# Nanobody mutations against a TonB C-terminal domain-containing protein from Marinobacter similis

Target sequence: MASKAQQQSTGRASQERAGGTRGDAKSYFAKLMAWLHQHKDYPPELKKEKVQGVVVIKFSINQRGEVISASIKTGSGHASLDQAALDMLERANPVPPIPEAMARERLTLAIPVEYSLITR

Starting nanobody, numbered sequentially along the chain: QVQLQESGGGLVQAGGSLRLSCAASGYTVSTYTMGWYRQAPGKEREFVAAISRGGLPFYADSVKGRFTISRDNAKNTVYLQMNSLKPEDTAVYYCAALDTRRKYRIYWGQGTQVTVSS

Modelled complex:
Amino acid sequence: MASKAQQQSTGRASQERAGGTRGDAKSYFAKLMAWLHQHKDYPPELKKEKVQGVVVIKFSINQRGEVISASIKTGSGHASLDQAALDMLERANPVPPIPEAMARERLTLAIPVEYSLITR
Amino acid sequence: QVQLQESGGGLVQAGGSLRLSCAASGYTVSTYTMGWYRQAPGKEREFVAAISRGGLPFYADSVKGRFTISRDNAKNTVYLQMNSLKPEDTAVYYCAALDTRRKYRIYWGQGTQVTVSS
Repeated sequence: MASKAQQQSTGRASQERAGGTRGDAKSYFAKLMAWLHQHKDYPPELKKEKVQGVVVIKFSINQRGEVISASIKTGSGHASLDQAALDMLERANPVPPIPEAMARERLTLAIPVEYSLITR
Repeated sequence: QVQLQESGGGLVQAGGSLRLSCAASGYTVSTYTMGWYRQAPGKEREFVAAISRGGLPFYADSVKGRFTISRDNAKNTVYLQMNSLKPEDTAVYYCAALDTRRKYRIYWGQGTQVTVSS
């Protein structure tokens, strides 16, 4: 559960639930995706050459959010994009820690990293 | 001038092992993401393994658990230890360096042939 502009609940959005609004795992996943997005750079040269694709990276983290193993599950077909996705994960390490409420020592995640041009 | 030179390829029987080496000159291997790619006849070049600047290793699912990438900064060299080799690992293996400071350019070595016989 994360908002950069807000650290406390306000109004309707502050309601409590047993097991959370979308579950602790869904809330963590959303936070993780936002964190990774902040570290994603579309390499300028690749953007200029209109190289696009999706790299699916698979990685495991410990409770502190440190990446302990990583792999490419599905490459994009472009070595340069695949390497850009790996570099992104390196910059993002450590990721947000696993919430204690999830009671997990590790998580293994498969995350698509999309490199696409904005359409008109 | 950046140069990458692979060595250690050859013919090996299935189940065997090889260690590939990639010696770099013109830059320090620890300042770049270093990787290994391979290309079998009639196929596109595919990712095998990489080691980040901070030392985090990455592997293709097809080689995870059998291949190990490592880096020796004193020798300015990256290694790929290949164990439990299979005929489908047969390919030309290329060392790659990703220069994230210079527009994500990839520098390639000349390649070394690995042939795994059944």

Every structure and effect on binding described here comes from computation rather than experiment.

## Design 1: F58L + I106V

The nanobody's F58, in CDR2, rests against target A70, L86 and L89, while I106, in CDR3, meets target A79 and S80. With both shortened, the design is inferior by the score, and the starting sequence remains the incumbent. The complex cannot be modelled reliably. Lost hydrophobic contact is a plausible cause, at either position.

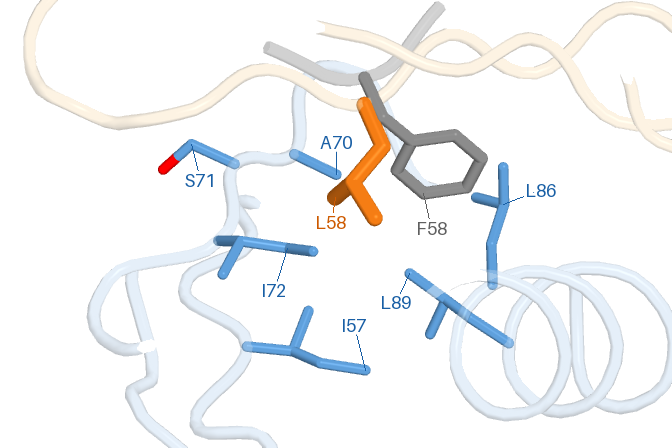
F58L beside target A70, L86 and L89, with the old side chain gray, the new one orange and target residues blue. These views use one predicted model apiece and draw its polar contacts as dashes; a bond that most other predictions lack is treated as absent in the text.

## Design 2: P57T + Y104E

P57 in CDR2 grazes target A70. Y104 in CDR3 lies against target P43 and A84 and hydrogen-bonds to D87 and R91. The pair comes out behind in the prediction, with no dependable binding geometry. Glutamate may be unwelcome because it removes a ring and puts negative charge near target D87.

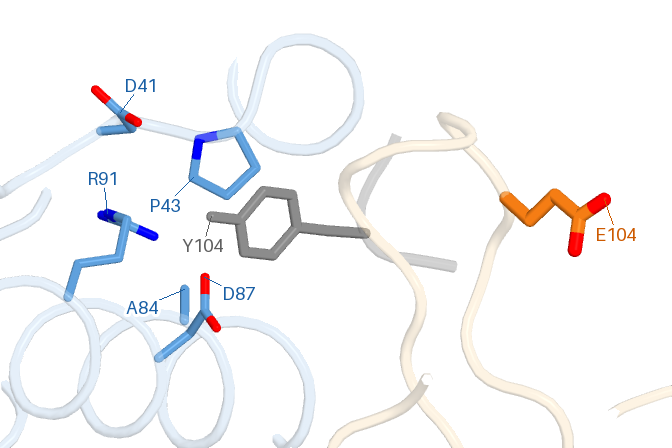
Y104E near target P43, D87 and R91, with the variant overlaid on the earlier pose.

## Design 3: Y59F

Y59 in CDR2 pairs its backbone with those of target A70 and I72. Removing its hydroxyl leaves the score essentially unchanged, and the incumbent stays. F59 keeps both hydrogen bonds, as expected for contacts made through the main chain.

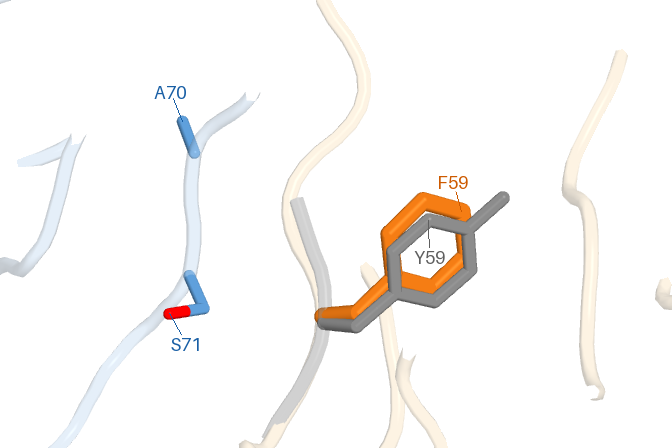
Y59F alongside target A70 and S71.

## Design 4: A50I + R53Y

In CDR2, A50 sits at the edge of contact with target Q83 and L86, and R53 forms a salt bridge with target D87. The modelled interface deteriorates sharply, leaving the nanobody's placement uncertain. Crowding at 50 or loss of the charge pair could be responsible.

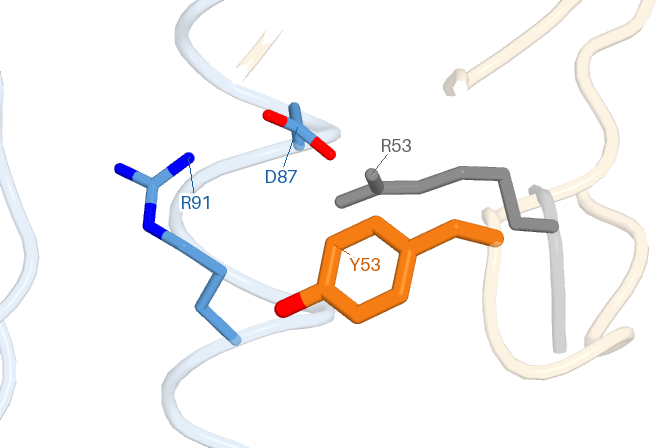
R53Y near target D87 and R91.

## Design 5: G35L + G54A

G35 in CDR1 lightly brushes target Q83, and G54 in CDR2 makes a backbone hydrogen bond to target E90. This design falls far behind in the prediction and yields no trustworthy complex. Leucine may not fit where glycine stood, although the two mutations cannot be separated.

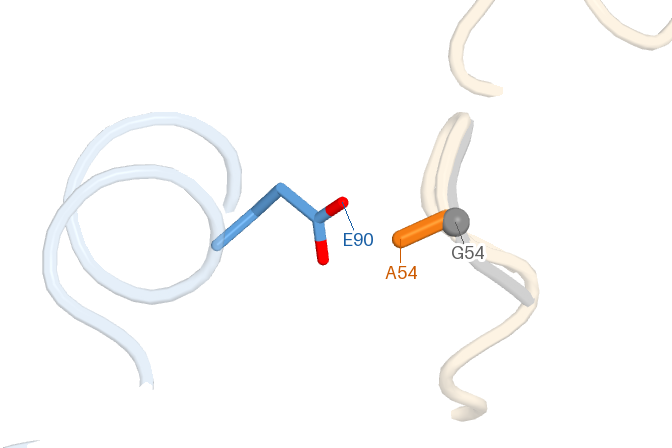
G54A near target E90, with the variant superimposed on the earlier pose.

## Design 6: G54R + L98A

Arginine now replaces G54, the backbone partner of target E90, while L98 in CDR3, which leans on target Q83, is trimmed. The modelled interaction gets stronger, and this design becomes the incumbent. R54 keeps the hydrogen bond and adds packing against E90, and A98 still reaches Q83. Either the extra contact or the reduced bulk could help. Position 54 evidently need not be glycine, which points suspicion toward G35L in design 5.

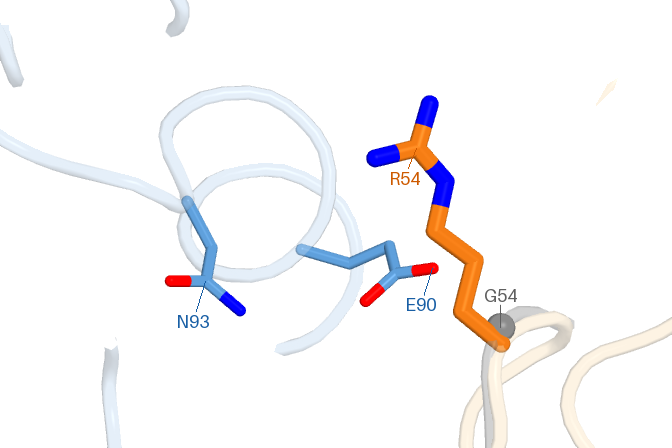
G54R beside target E90 and N93.

## Design 7: Y59S + I106D

Y59 pairs with the target strand at A70 and I72, and I106 now touches target S80 and Q83. With small polar residues at both sites, the design is far inferior by the score, and its docking is unresolved. Burying aspartate against the helix could be costly, and serine may support the strand pairing less well.

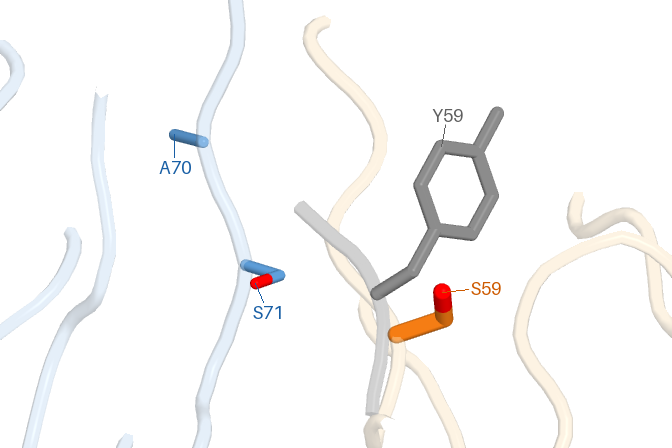
Y59S next to target A70 and S71.

## Design 8: S52L

S52 in CDR2 contacts target E90 and hydrogen-bonds to it. Leucine comes out ahead in the prediction and joins the incumbent. L52 gives up the hydrogen bond but nestles against both L86 and E90 on the target helix. The added nonpolar contact probably outweighs an exposed polar bond that competes with water.

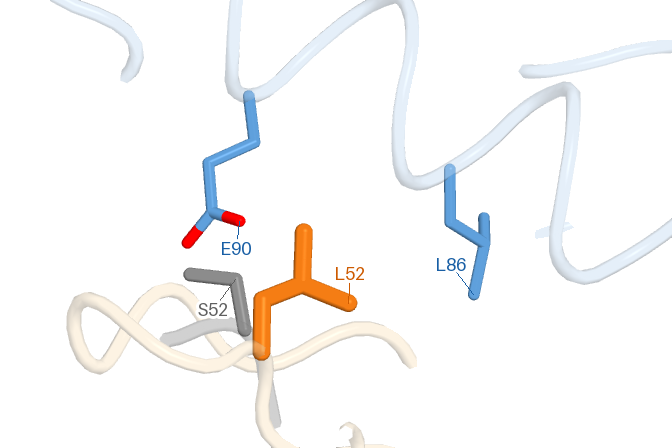
S52L against target L86 and E90.

## Design 9: Y59I + T100Y

Y59 has its backbone bonds to target A70 and I72, and T100 in CDR3 abuts target D87. The prediction is about level, so neither mutation is kept. I59 retains only the bond to A70, and Y100 still meets D87. Position 59 apparently can do without an aromatic ring.

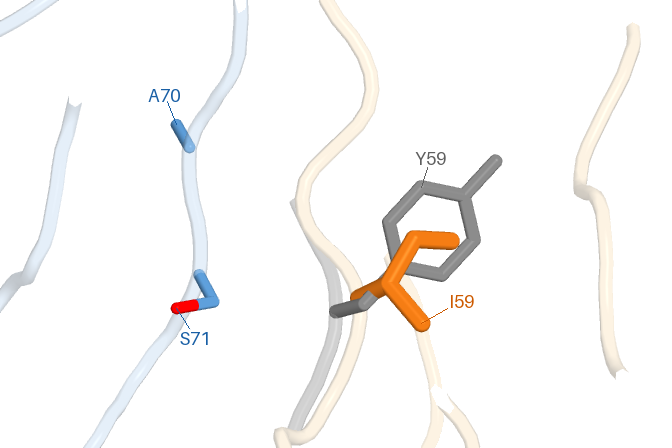
Y59I alongside target A70 and S71.

## Design 10: L52N + Y104F

L52 covers target L86 and E90. Y104 touches target P43, Q83 and A84, with hydrogen bonds to D87 and, through the backbone, S80. The modelled interaction gets weaker. N52 loses L86, and the nanobody's R54 lets go of E90. F104 spreads onto target L46 but makes neither hydrogen bond. Losses at both sites may contribute.

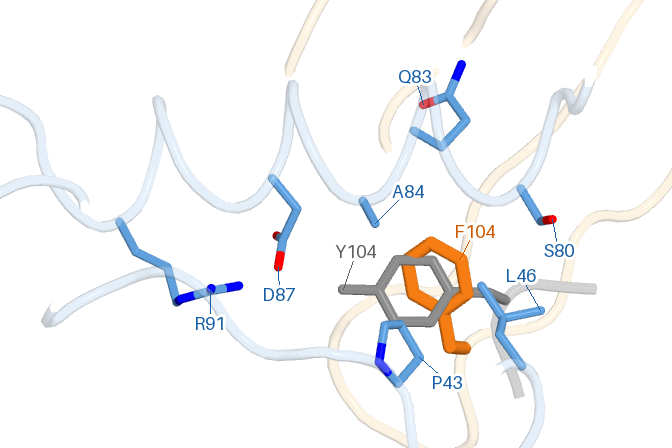
Y104F among target P43, L46, S80, Q83, A84 and D87.

## Design 11: P57I + T100R

P57 has only marginal contact with target A70, and T100 lies against target D87. The modelled interface improves, making this the incumbent. R100 forms a salt bridge with target D41 and lies along R91 despite their like charges. I57 remains peripheral, but neighbouring G55 and L56 gain backbone hydrogen bonds to target E90, and L56 reaches L89. The new charge pair, a loop freed from proline, or both may explain the gain.

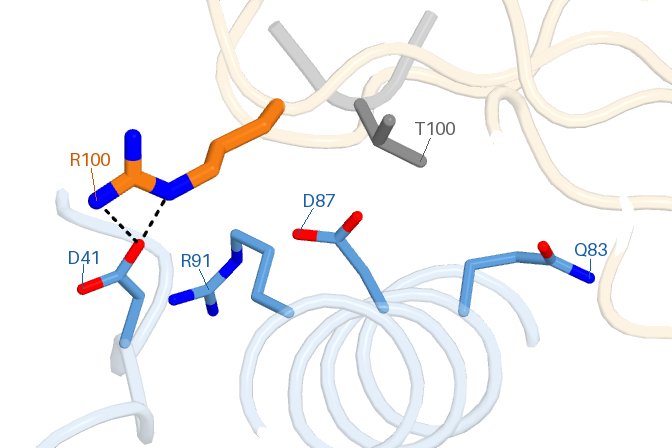
T100R among target D41, D87 and R91.

## Design 12: R53P

In the incumbent, R53 makes a backbone hydrogen bond to target E90. Proline makes no appreciable difference to the score and is not adopted here. P53 only skims E90, and the nanobody's R100 loses target D41 and R91. These contacts appear dispensable in this setting.

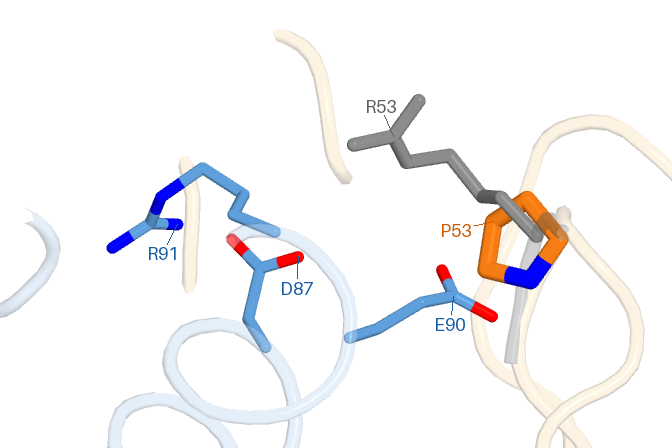
R53P near target D87, E90 and R91.

## Design 13: K103G

K103 in CDR3 rests on target P44. Without its side chain, the design ties with the incumbent in the prediction and is set aside. G103 has only faint contact with target P43, L46 and S80, and I106 slips off target A79 and S80. The lysine seems to contribute little.

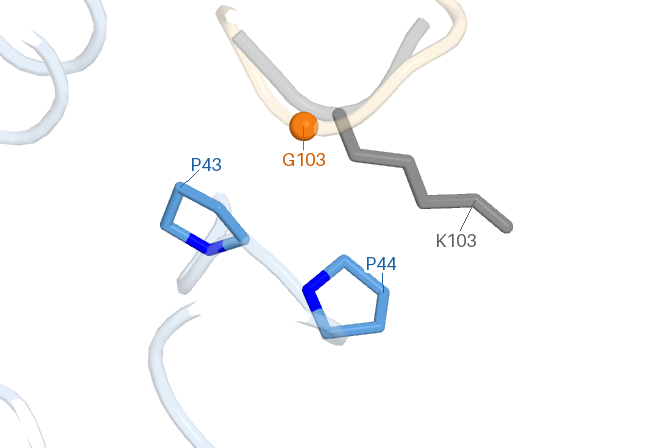
K103G beside target P43 and P44.

## Design 14: A98F

A98 sits against target Q83. Phenylalanine here is inferior by the score. F98 still touches Q83, but the nanobody's Y104 loses its packing against target Q83 and D87, and K103 shifts from target P44 to E45. The ring probably displaces its CDR3 neighbours, consistent with alanine succeeding leucine in design 6.

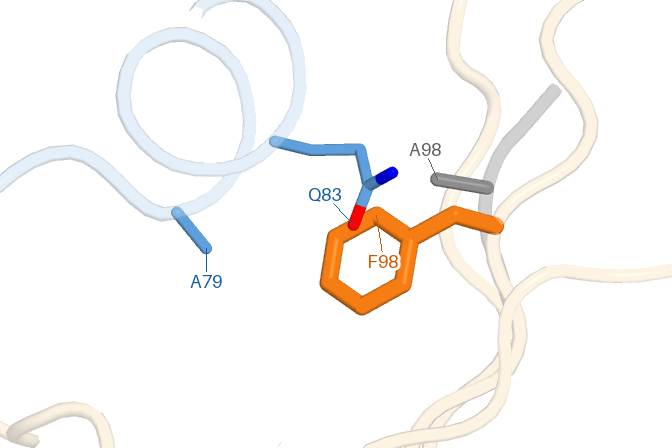
A98F next to target A79 and Q83.

## Design 15: G55A + Y104R

G55 hydrogen-bonds through its backbone to target E90. Y104 lies among target P43, S80, Q83, A84 and D87, bonding to S80 and D87. The modelled interaction weakens. R104 finds no stable partner, A55 and L56 lack the bonds to E90, and R100 leaves target D41. A new salt bridge from framework D61 to target K58 apparently cannot make up for disruption in two loops.

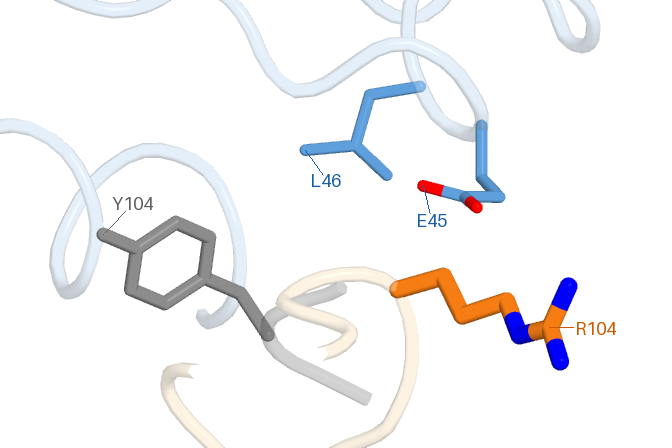
Y104R with target E45 and L46, the old binder overlaid on the new pose.

## Design 16: L52I + F58L

L52 contacts target L86 and E90, and F58 spans target A70, S71, L86 and L89. The design lands far behind in the prediction, without a credible docked structure. Both mutations reshape the cover over L86. F58L also appears in design 1, suggesting that the ring matters, although isoleucine's branching may hurt too.

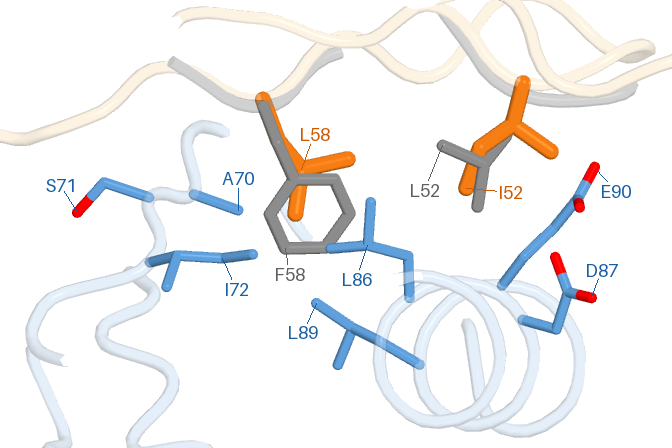
F58L and L52I around target A70, L86, L89 and E90.

## Design 17: R53P + I106V

R53 offers its backbone bond to target E90, and I106 touches target A79, S80 and Q83. This combination is superior by the score and becomes the incumbent. P53 scarcely reaches E90, and V106 keeps A79 and S80 but not Q83. Since R53P alone is neutral on the same background, valine probably helps, by itself or together with proline. The contacts do not reveal why.

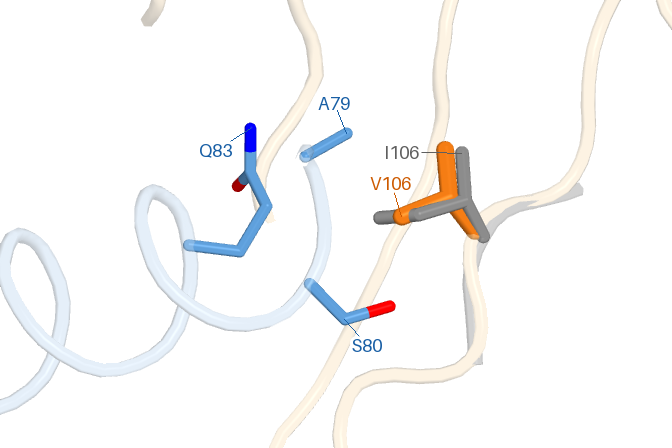
I106V beside target A79, S80 and Q83.

## Design 18: I57N + Y104R

I57 grazes target A70, while Y104 touches target P43, Q83, A84 and D87 and hydrogen-bonds to S80 and D87. The modelled interface deteriorates greatly. N57 stays peripheral. R104 forms salt bridges with target D41 and D87 but sits near the positive R91, while R100 switches from D41 to E90 and T33 gains contacts with Q83 and D87. The new charge pairs seem a poor substitute for tyrosine's broad fit, though I57N may share the cost.

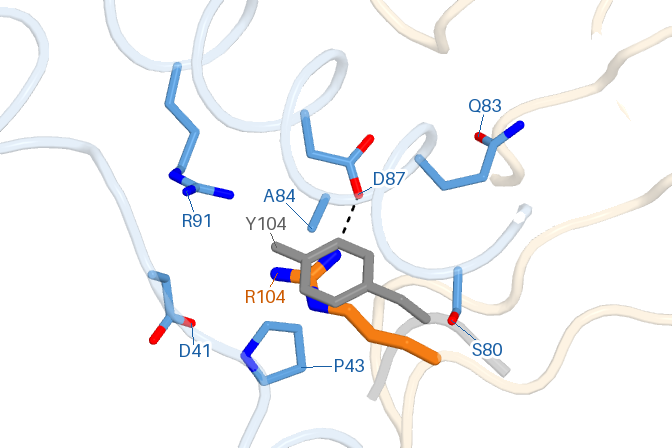
Y104R among target D41, P43, D87 and R91.

## What the predictions favor

The best design overall is design 17, which carries S52L + R53P + G54R + P57I + L98A + T100R + I106V. It is far superior to the starting nanobody by the score, and its interface is predicted with confidence.

Final sequence: QVQLQESGGGLVQAGGSLRLSCAASGYTVSTYTMGWYRQAPGKEREFVAAILPRGLIFYADSVKGRFTISRDNAKNTVYLQMNSLKPEDTAVYYCAAADRRRKYRVYWGQGTQVTVSS

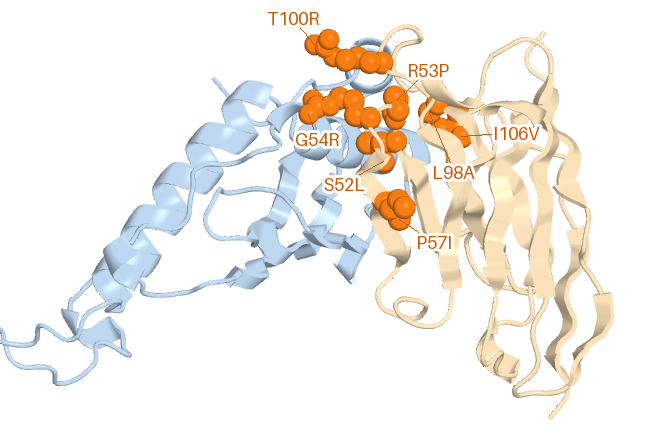
The final complex, with the target pale blue, the nanobody pale orange and side chains that differ from the start as orange spheres.

The predictions favor hydrophobic cover over target L86, L89 and the neighbouring strand, supplied by the nanobody's F47, L52, L56 and F58. Leucine at 52 has direct support from a single mutation. The backbones of 54 to 56 engage target E90, and those of 59 and 61 pair with the target strand. Tyrosine, phenylalanine and isoleucine are all tolerated at 59.

At the other end of the helix, framework Y37 and W108 meet target A79, and Y37 hydrogen-bonds to Q83. Compact nonpolar residues suit the nearby CDR3 positions, alanine at 98 and valine at 106. Tyrosine at 104 combines packing with a hydrogen bond to target D87, and every design replacing it comes out behind, though always with a second mutation. Arginine at 100 can reach target D41, while positions 53 and 103 appear forgiving.

The clearest thing to avoid is a bulky ring at 98. Paired mutations also argue, less conclusively, against shrinking F58, enlarging G35, A50 or G55, and placing charge at 104 or 106. In these models, the target rewards close packing and backbone hydrogen bonds more consistently than added salt bridges.